Editing a minibinder against a Nudix hydrolase

The target is the Nudix hydrolase domain of RNA pyrophosphohydrolase from Polaromonas naphthalenivorans.

Target sequence: GFRPNVGIILLNQRSQVFWGKRIRTHSWQFPQGGIDRGENPEQAMFRELHEEVGLHPQHVQVLARTRDWLRYEVPDRFIRRDARGHYKGQKQIWFLLQLVGHDWDLNLRATNHPEFDAWRWNDYWVPLDVVVEFKRGVYEMALT

Starting binder: MLTEEEKERMERVFKRAKELLEDPDLDEDDRFEIKMLMLVAALAYAYQNGEIKTPESFDKYVKAVNELIQ

Predicted structure:
């Protein structure tokens, strides 16, 4: 099967996207997490929003969400496994949110299990551009 | 609304990302990360460009992007 997840695209009023640095790494990500048993996707989204970004429902406006699952398959080597605890990939419901609160409402330490230790706003294309350019550099070994 | 410079930048970044996804040596964690970043960028772009007006239009964009990144 596919592991059910929600993803969050959090925009500010300047059309910039939230990007968080995973605690004790150099890896930056968008807020996301698994859907717990008994939750619907919206419930999971607000739980993850609070756990990872410290925001509550009054701080955001839900602009849109996907109606159906977006599935991301794992490599072919995982096909046709025992279904108990074994996933072919991940499936996501994406939420597009806009911050209607303030930057000071963000709190990466809202719980005692933080996911991020830094955050910033980026133009929405920047996270993709940064990661793609980094990966291309690793392959090509820039010689200067 | 987006400027022509922003549209051209998005096209360039997407082209580079898609080229990287076509590399058979790209490991699967990087492949997943790039696909997720492409999806987020595309959805934010569509919203800023006024393309997302209904739940149906949002789903349409998401499906199109997901097919592109497969």
């Amino acid at each position: 099967g596919f592991r059910p997840n929600v993803g969050i695209i959090l925009l500010n009023q300047r059309s910039q996207v939230f990007w968080g640095k995973r605690i004790r790494t150099h890896s930056w990500q968008f807020p996301q997490g698994g859907i717990d048993r008994g939750e619907n996707p919206e419930q999971a989204m607000f739980r993850e929003l609070h756990e990872e970004v410290g925001l509550h429902p009054q701080h955001v406006q839900v602009l849109a969400r996907t109606r159906d699952w977006l599935r991301y398959e794992v490599p072919d080597r995982f096909i046709r496994r025992d279904a108990r605890g074994h996933y072919k990939g991940q499936k996501q419901i994406w939420f597009l949110l806009q911050l209607v609160g303030h930057d000071w409402d963000l709190n990466l330490r809202a719980t005692n299990h933080p996911e991020f230790d830094a955050w910033r706003w980026n133009d929405y294309w920047v996270p993709l551009d940064v990661v793609v350019e980094f990966k291309r550099g690793v392959y090509e070994m820039a010689l200067t | 609304m987006l400027t022509e410079e922003e549209k051209e930048r998005m096209e360039r970044v997407f082209k580079r990302a898609k080229e990287l996804l076509e590399d058979p040596d790209l490991d699967e964690d990087d492949r997943f990360e790039i696909k997720m970043l492409m999806l987020v960028a595309a959805l934010a772009y569509a919203y800023q460009n006024g393309e997302i007006k209904t739940p149906e239009s949002f789903d349409k964009y998401v499906k199109a992007v997901n097919e592109l990144i497969q």

All structures and binding effects here are computed, so however plausible, they remain unmeasured predictions.

Q: Round 1 makes Val13→Ile in the binder's first helix. How does it compare with the template, meaning the best design so far?

A: Predicted binding is stronger. Valine touches target Leu128 and Asp129; isoleucine keeps both and reaches Trp125, probably because its extra carbon covers more hydrophobic surface. Ile13 joins the template.

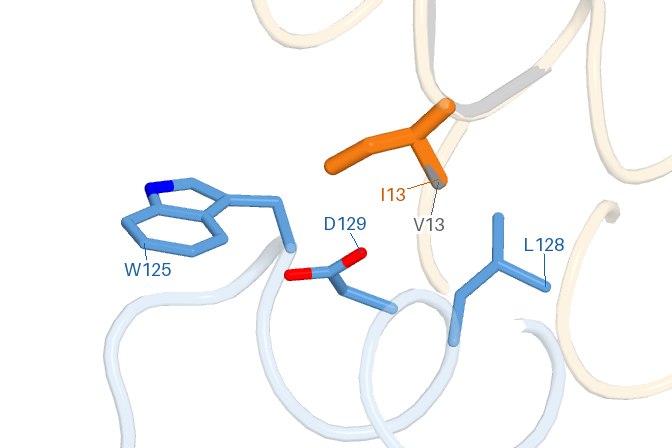
Val13→Ile beside target Trp125, Leu128 and Asp129, with the old side chain gray, the new one orange and target residues blue. The close-ups each come from a single predicted structure, whose polar contacts are dashed; a bond that most other predictions lack is treated as absent in the text.

Q: Round 2 pairs Gln48→Ala in helix 2 with Asn66→His in helix 3. What happens?

A: The predicted effect is positive, and both carry forward. Ala48 gives up a hydrogen bond to target Ser15. Where Asn66 only grazes target Leu70, histidine lies against Leu70 and Tyr72 and hydrogen-bonds to the Arg71 backbone. That may outweigh the loss, though neither edit is tested alone.

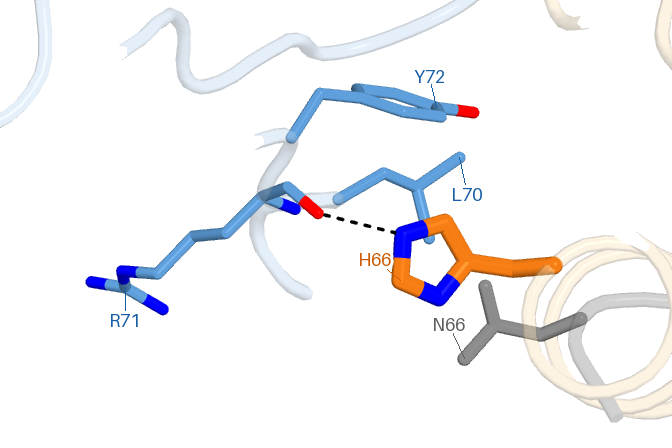
Asn66→His with target Leu70, Arg71 and Tyr72.

Q: What does Lys63→Asn, in helix 3, do in round 3?

A: It is predicted to be harmless but no help, so the template stays. Lysine's salt bridge to target Asp68 gives way to a faint contact with Leu70, suggesting that the bridge contributes little.

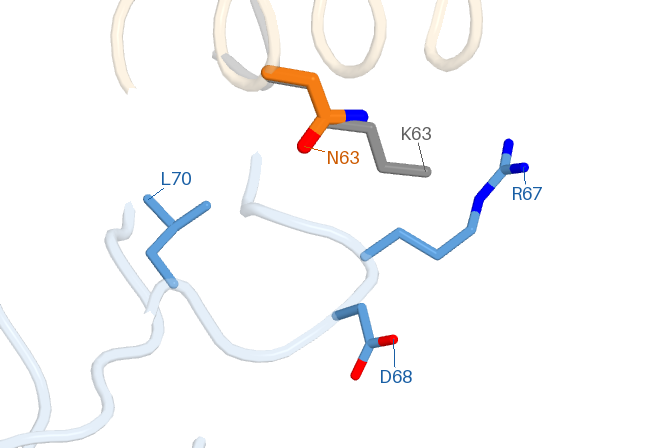
Lys63→Asn with target Arg67, Asp68 and Leu70.

Q: Round 4 makes Asp59→Glu and Val62→Ala, both in helix 3. How do they fare?

A: The pair is expected to help and enters the template. The longer Glu59 keeps a hydrogen bond to the target's Arg67 backbone, adds one to the Asp68 backbone and touches Thr66. Ala62 largely withdraws from target Thr66 and Leu70. Glutamate's reach may explain the gain, but the credit cannot be divided.

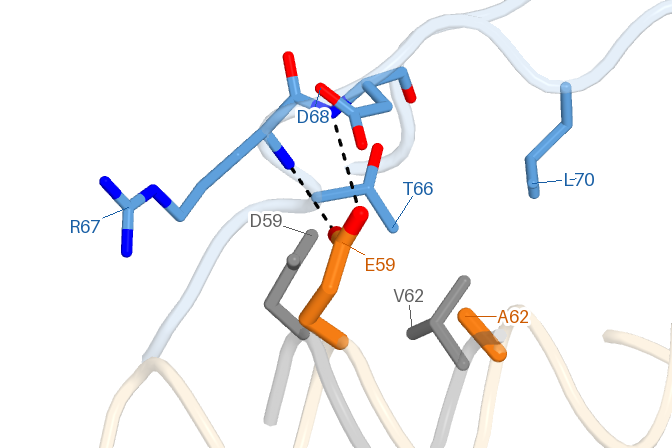
Asp59→Glu and Val62→Ala with target Thr66, Arg67, Asp68 and Leu70.

Q: Round 5 combines Arg16→Asn in helix 1 with Ala44→Phe in helix 2. What follows?

A: Predicted binding is far weaker, and both are dropped. Asn16 replaces a salt bridge to target Glu133 with hydrogen bonds to Glu133 and Arg136. Ala44 touches only target Tyr124, while phenylalanine also meets Leu11, Ser15, Gln16 and Val17. Either the lost bridge or crowding by the ring could be responsible.

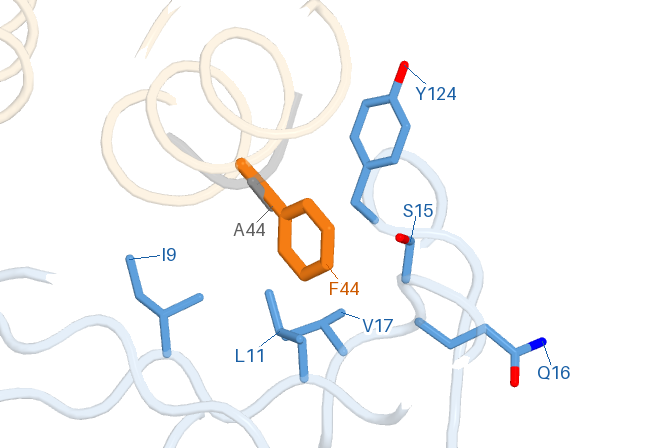
Ala44→Phe with target Ile9, Leu11, Ser15, Gln16, Val17 and Tyr124.

Q: What of round 6, with Leu2→Gln in the opening loop and Glu33→Leu in helix 2?

A: The predicted effect is neutral, and neither is kept. Position 2 loses a marginal contact with target Tyr124. Position 33 goes from brushing target Val131 and Lys135 to brushing Trp28, Gln29 and Val131. Both positions seem peripheral.

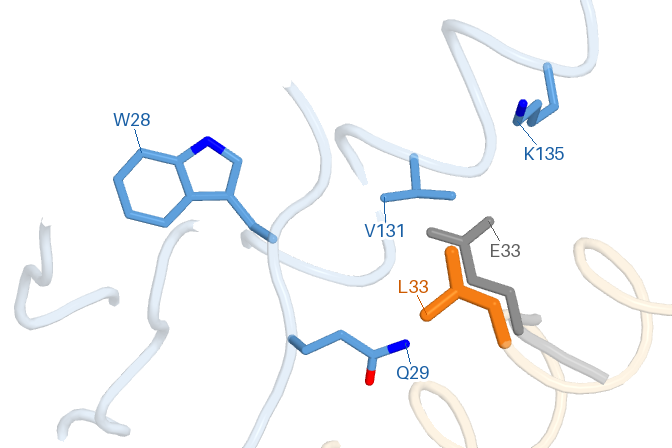
Glu33→Leu with target Trp28, Gln29, Val131 and Lys135.

Q: Round 7 restores two starting residues in helix 3, through Glu59→Asp and His66→Asn. What results?

A: The reversal is expected to hurt and is discarded. Asp59 loses target Thr66 and the Asp68 backbone bond. Asn66 hydrogen-bonds to target Tyr72 instead of the Arg71 backbone, and binder Lys63 loses its salt bridge. Since Ala48 and Ala62 remain, at least one of Glu59 and His66 appears to matter.

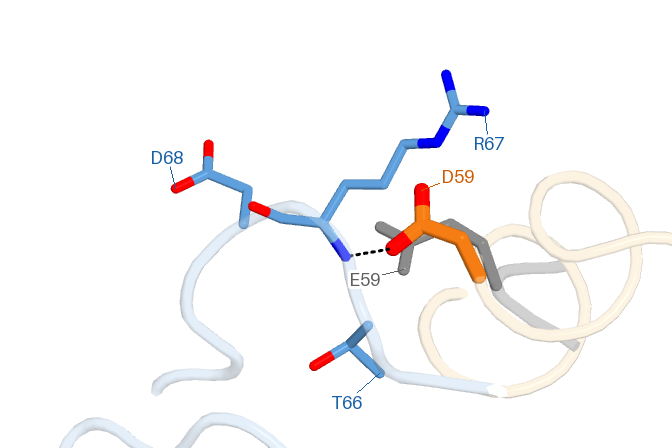
Glu59→Asp with target Thr66, Arg67 and Asp68.

Q: Round 8 tries Lys35→Asp in helix 2 and Gln70→Trp at the binder's tip. What is the effect?

A: The predicted effect is negative, so the template stands. Neither residue at 35 has a lasting target contact, and Trp70 rests on target Tyr72, which glutamine only skims. Elsewhere, binder Asp29 loses its salt bridge to target Arg77, and binder Phe32 and Ile69 lose aromatic partners. The cost may be indirect.

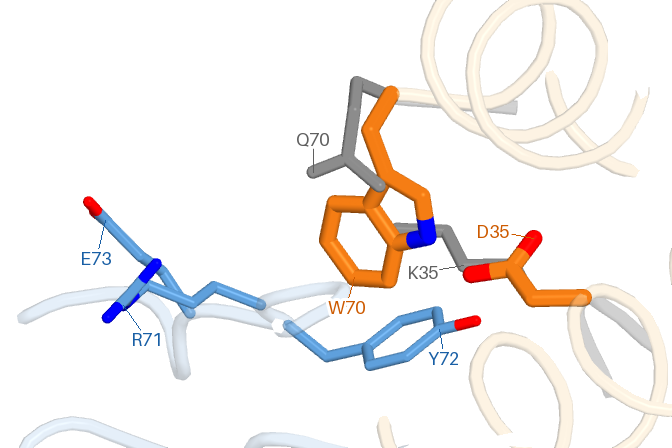
Gln70→Trp and Lys35→Asp with target Arg71, Tyr72 and Glu73.

Q: How does Tyr45→Phe, in helix 2, fare in round 9?

A: Predicted binding is essentially unchanged, and Tyr45 stays. Either ring lies against target Tyr124, so the hydroxyl seems dispensable.

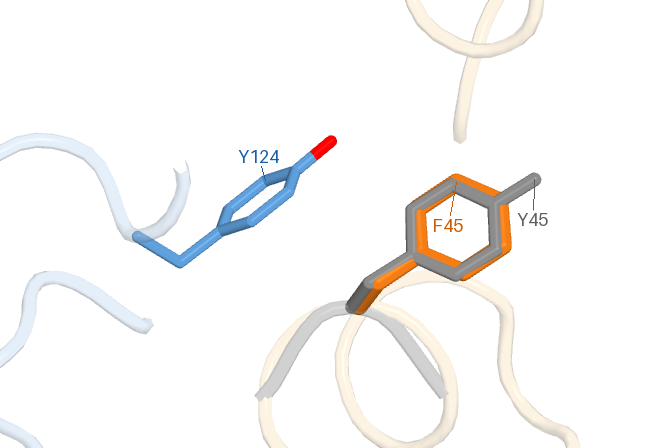
Tyr45→Phe with target Tyr124.

Q: Round 10 brings Glu28→Pro in helix 2 and Gln70→Asn at the tip. What do they do?

A: They are predicted to be harmless, without earning a place. Proline keeps glutamate's contact with target Pro75 and adds Phe78, while Asn70 sits more firmly on target Tyr72. These additions apparently count for little.

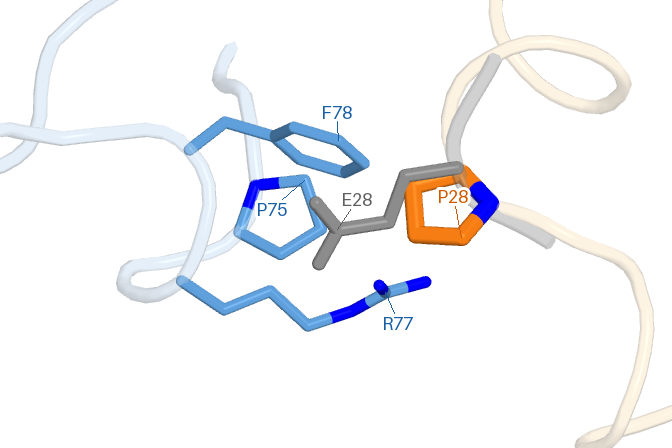
Glu28→Pro with target Pro75, Arg77 and Phe78.

Q: What comes of round 11, with Val40→Leu in helix 2 and His66→Glu in helix 3?

A: The pair is predicted to be very harmful and is rejected. Valine nestles among target Ile9, Phe30 and Trp94; leucine trades Ile9 for Val17. Glu66 keeps the bond to the target's Arg71 backbone but loses Tyr72. A poorer hydrophobic fit, the missing histidine ring, or both may be to blame.

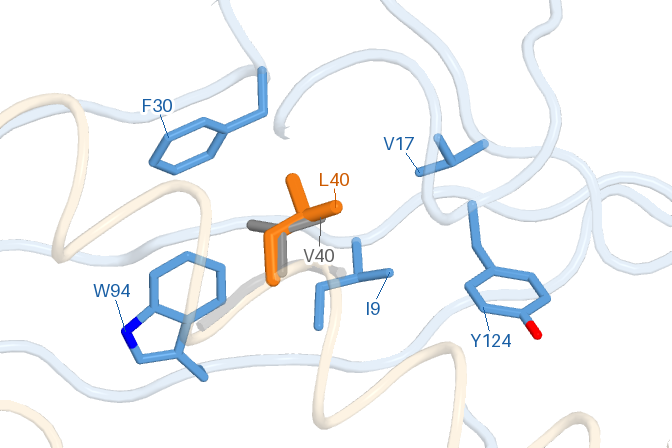
Val40→Leu with target Ile9, Val17, Phe30, Trp94 and Tyr124.

Q: Round 12 makes Glu6→Asp in helix 1 and Met36→Gln in helix 2. What is the outcome?

A: Predicted binding holds level, and the template is retained. Asp6 gains a glancing contact with target Tyr124. Position 36 exchanges packing against target Tyr72 for hydrogen bonds to Gln32 and Gln92, plausibly an even trade.

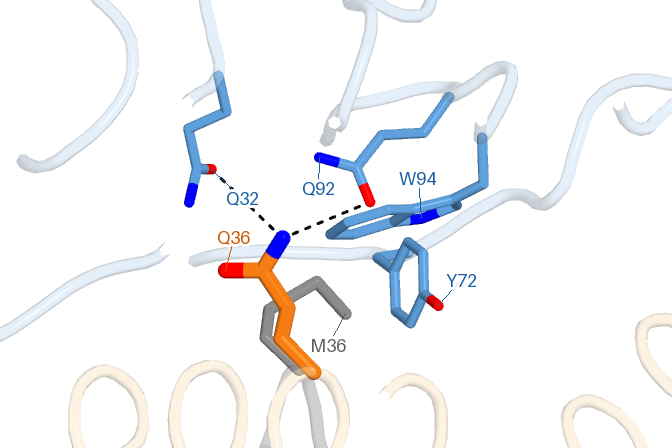
Met36→Gln with target Gln32, Tyr72, Gln92 and Trp94.

Q: How about round 13, with Ile13→Arg in helix 1 and Glu28→Arg in helix 2?

A: Together they are expected neither to help nor to hurt, and are set aside. Arg13 keeps target Trp125 and loses Leu128, but forms a salt bridge with Asp129, which may compensate. Arg28 still touches target Pro75 and adds a hydrogen bond to the Val74 backbone.

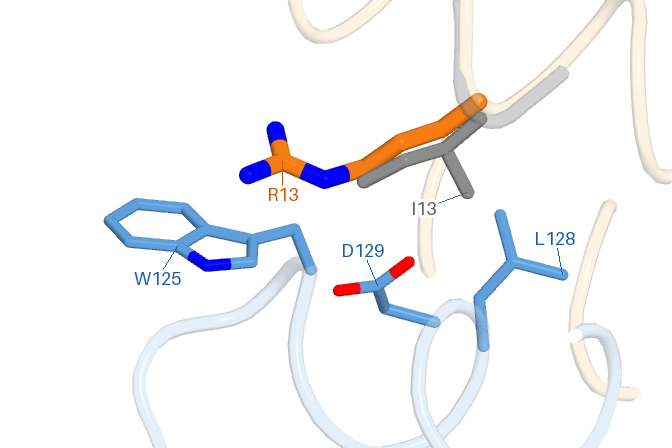
Ile13→Arg with target Trp125, Leu128 and Asp129.

Q: Round 14 places Glu59→Phe and Ala62→Tyr in helix 3. How does the design respond?

A: The predicted effect is strongly negative, and neither survives. Phe59 touches target Thr66, Arg67 and Asp68, but its ring cannot make glutamate's hydrogen bonds to the backbone. Tyr62 presses on target Thr66, Leu70 and Trp94 and hydrogen-bonds to Tyr72, where alanine made only light contact. Lost backbone bonds and excess bulk are both possible causes.

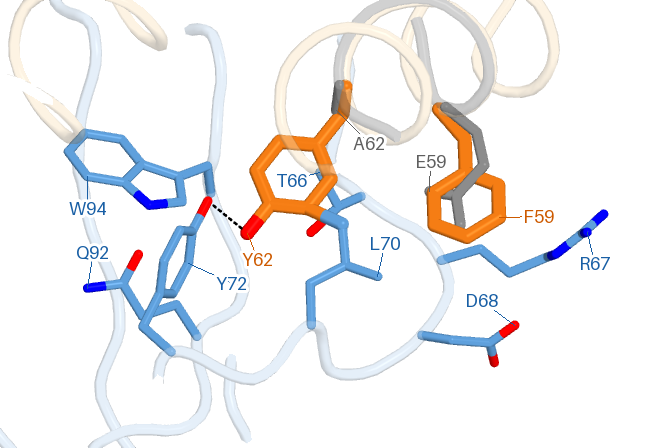
Glu59→Phe and Ala62→Tyr with target Thr66, Arg67, Asp68, Leu70, Tyr72, Gln92 and Trp94.

Q: What does round 15's Leu39→Met, in helix 2, change?

A: Predicted binding barely moves, so Leu39 remains. Both hydrophobic side chains lean on target Trp94, which seems to accept either shape.

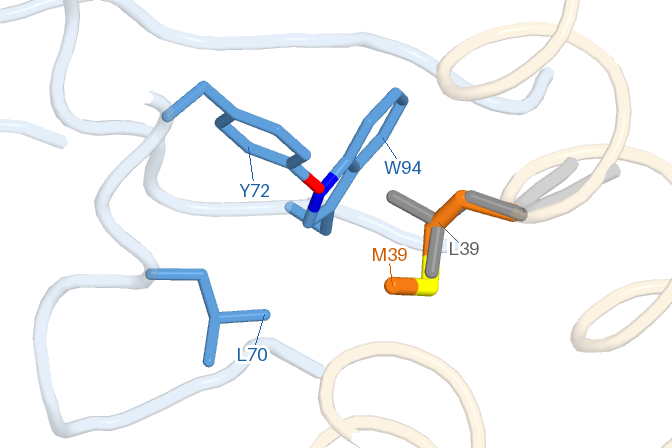
Leu39→Met with target Leu70, Tyr72 and Trp94.

Q: Round 16 tests Ala44→Ile in helix 2. What happens?

A: It is predicted to be harmless, though not adopted. Isoleucine keeps target Tyr124 and adds Ile9, Leu11 and Val17. There appears to be room here, but the contacts do not explain why filling it gains nothing.

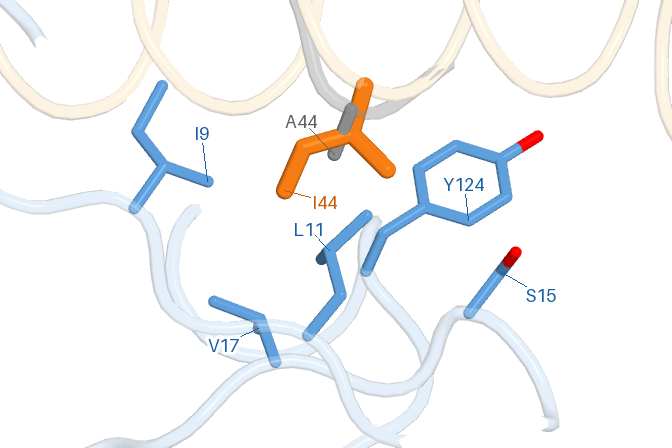
Ala44→Ile with target Ile9, Leu11, Ser15, Val17 and Tyr124.

Q: Round 17 pairs Glu28→Arg in helix 2 with Glu56→Tyr in helix 3. What results?

A: The predicted effect is negligible, and the template stays. Position 28 touches target Pro75 with either charge, and neither residue at 56 engages the target consistently.

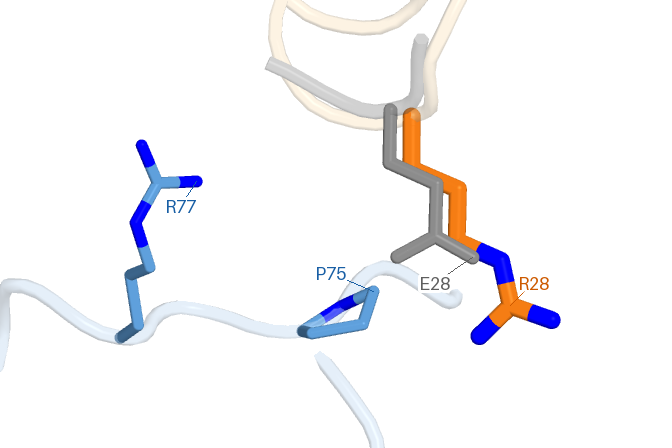
Glu28→Arg with target Pro75 and Arg77.

The best design is the template from round 4, carrying Val13→Ile, Gln48→Ala, Asp59→Glu, Val62→Ala and Asn66→His. Its interface is modelled with confidence, and its predicted binding is far stronger than the starting binder's.

Final binder: MLTEEEKERMERIFKRAKELLEDPDLDEDDRFEIKMLMLVAALAYAYANGEIKTPESFEKYAKAVHELIQ

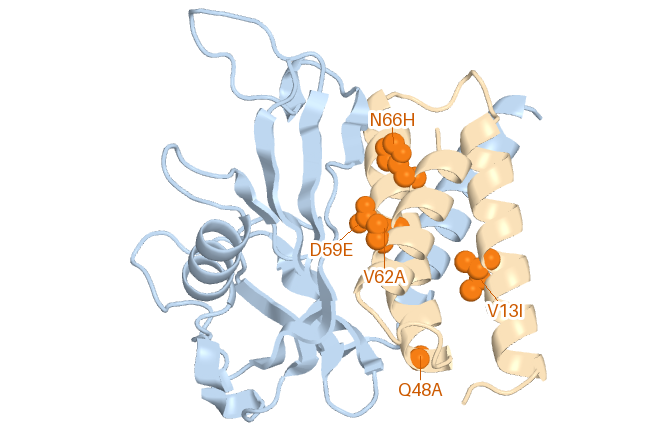
The final complex, with the target pale blue, the binder pale orange and side chains that differ from the start as orange spheres.

The predictions favor a hydrophobic center on the binder's helix 2: Leu37 against target Phe30 and Leu128, a compact Val40 among Ile9, Phe30 and Trp94, and Tyr47 against Leu11, Leu63 and Leu96, although positions 37 and 47 are never varied. On helix 1 they favor isoleucine over valine at 13, reaching target Trp125. On helix 3 they favor Glu59 and His66, which hydrogen-bond to exposed target backbone at Arg67, Asp68 and Arg71, with the histidine ring against Tyr72. Binder positions 28, 39, 45 and 63 appear tolerant.

The predictions caution against aromatic rings at binder positions 44, 59 and 62, leucine at 40, glutamate at 66, giving up Arg16's salt bridge to target Glu133, and combining Asp35 with Trp70. Each warning comes from paired edits, so none convicts a single residue. Overall, the models favor side chains sized to their sites and able to bond with the target's backbone over bulk that merely adds contacts.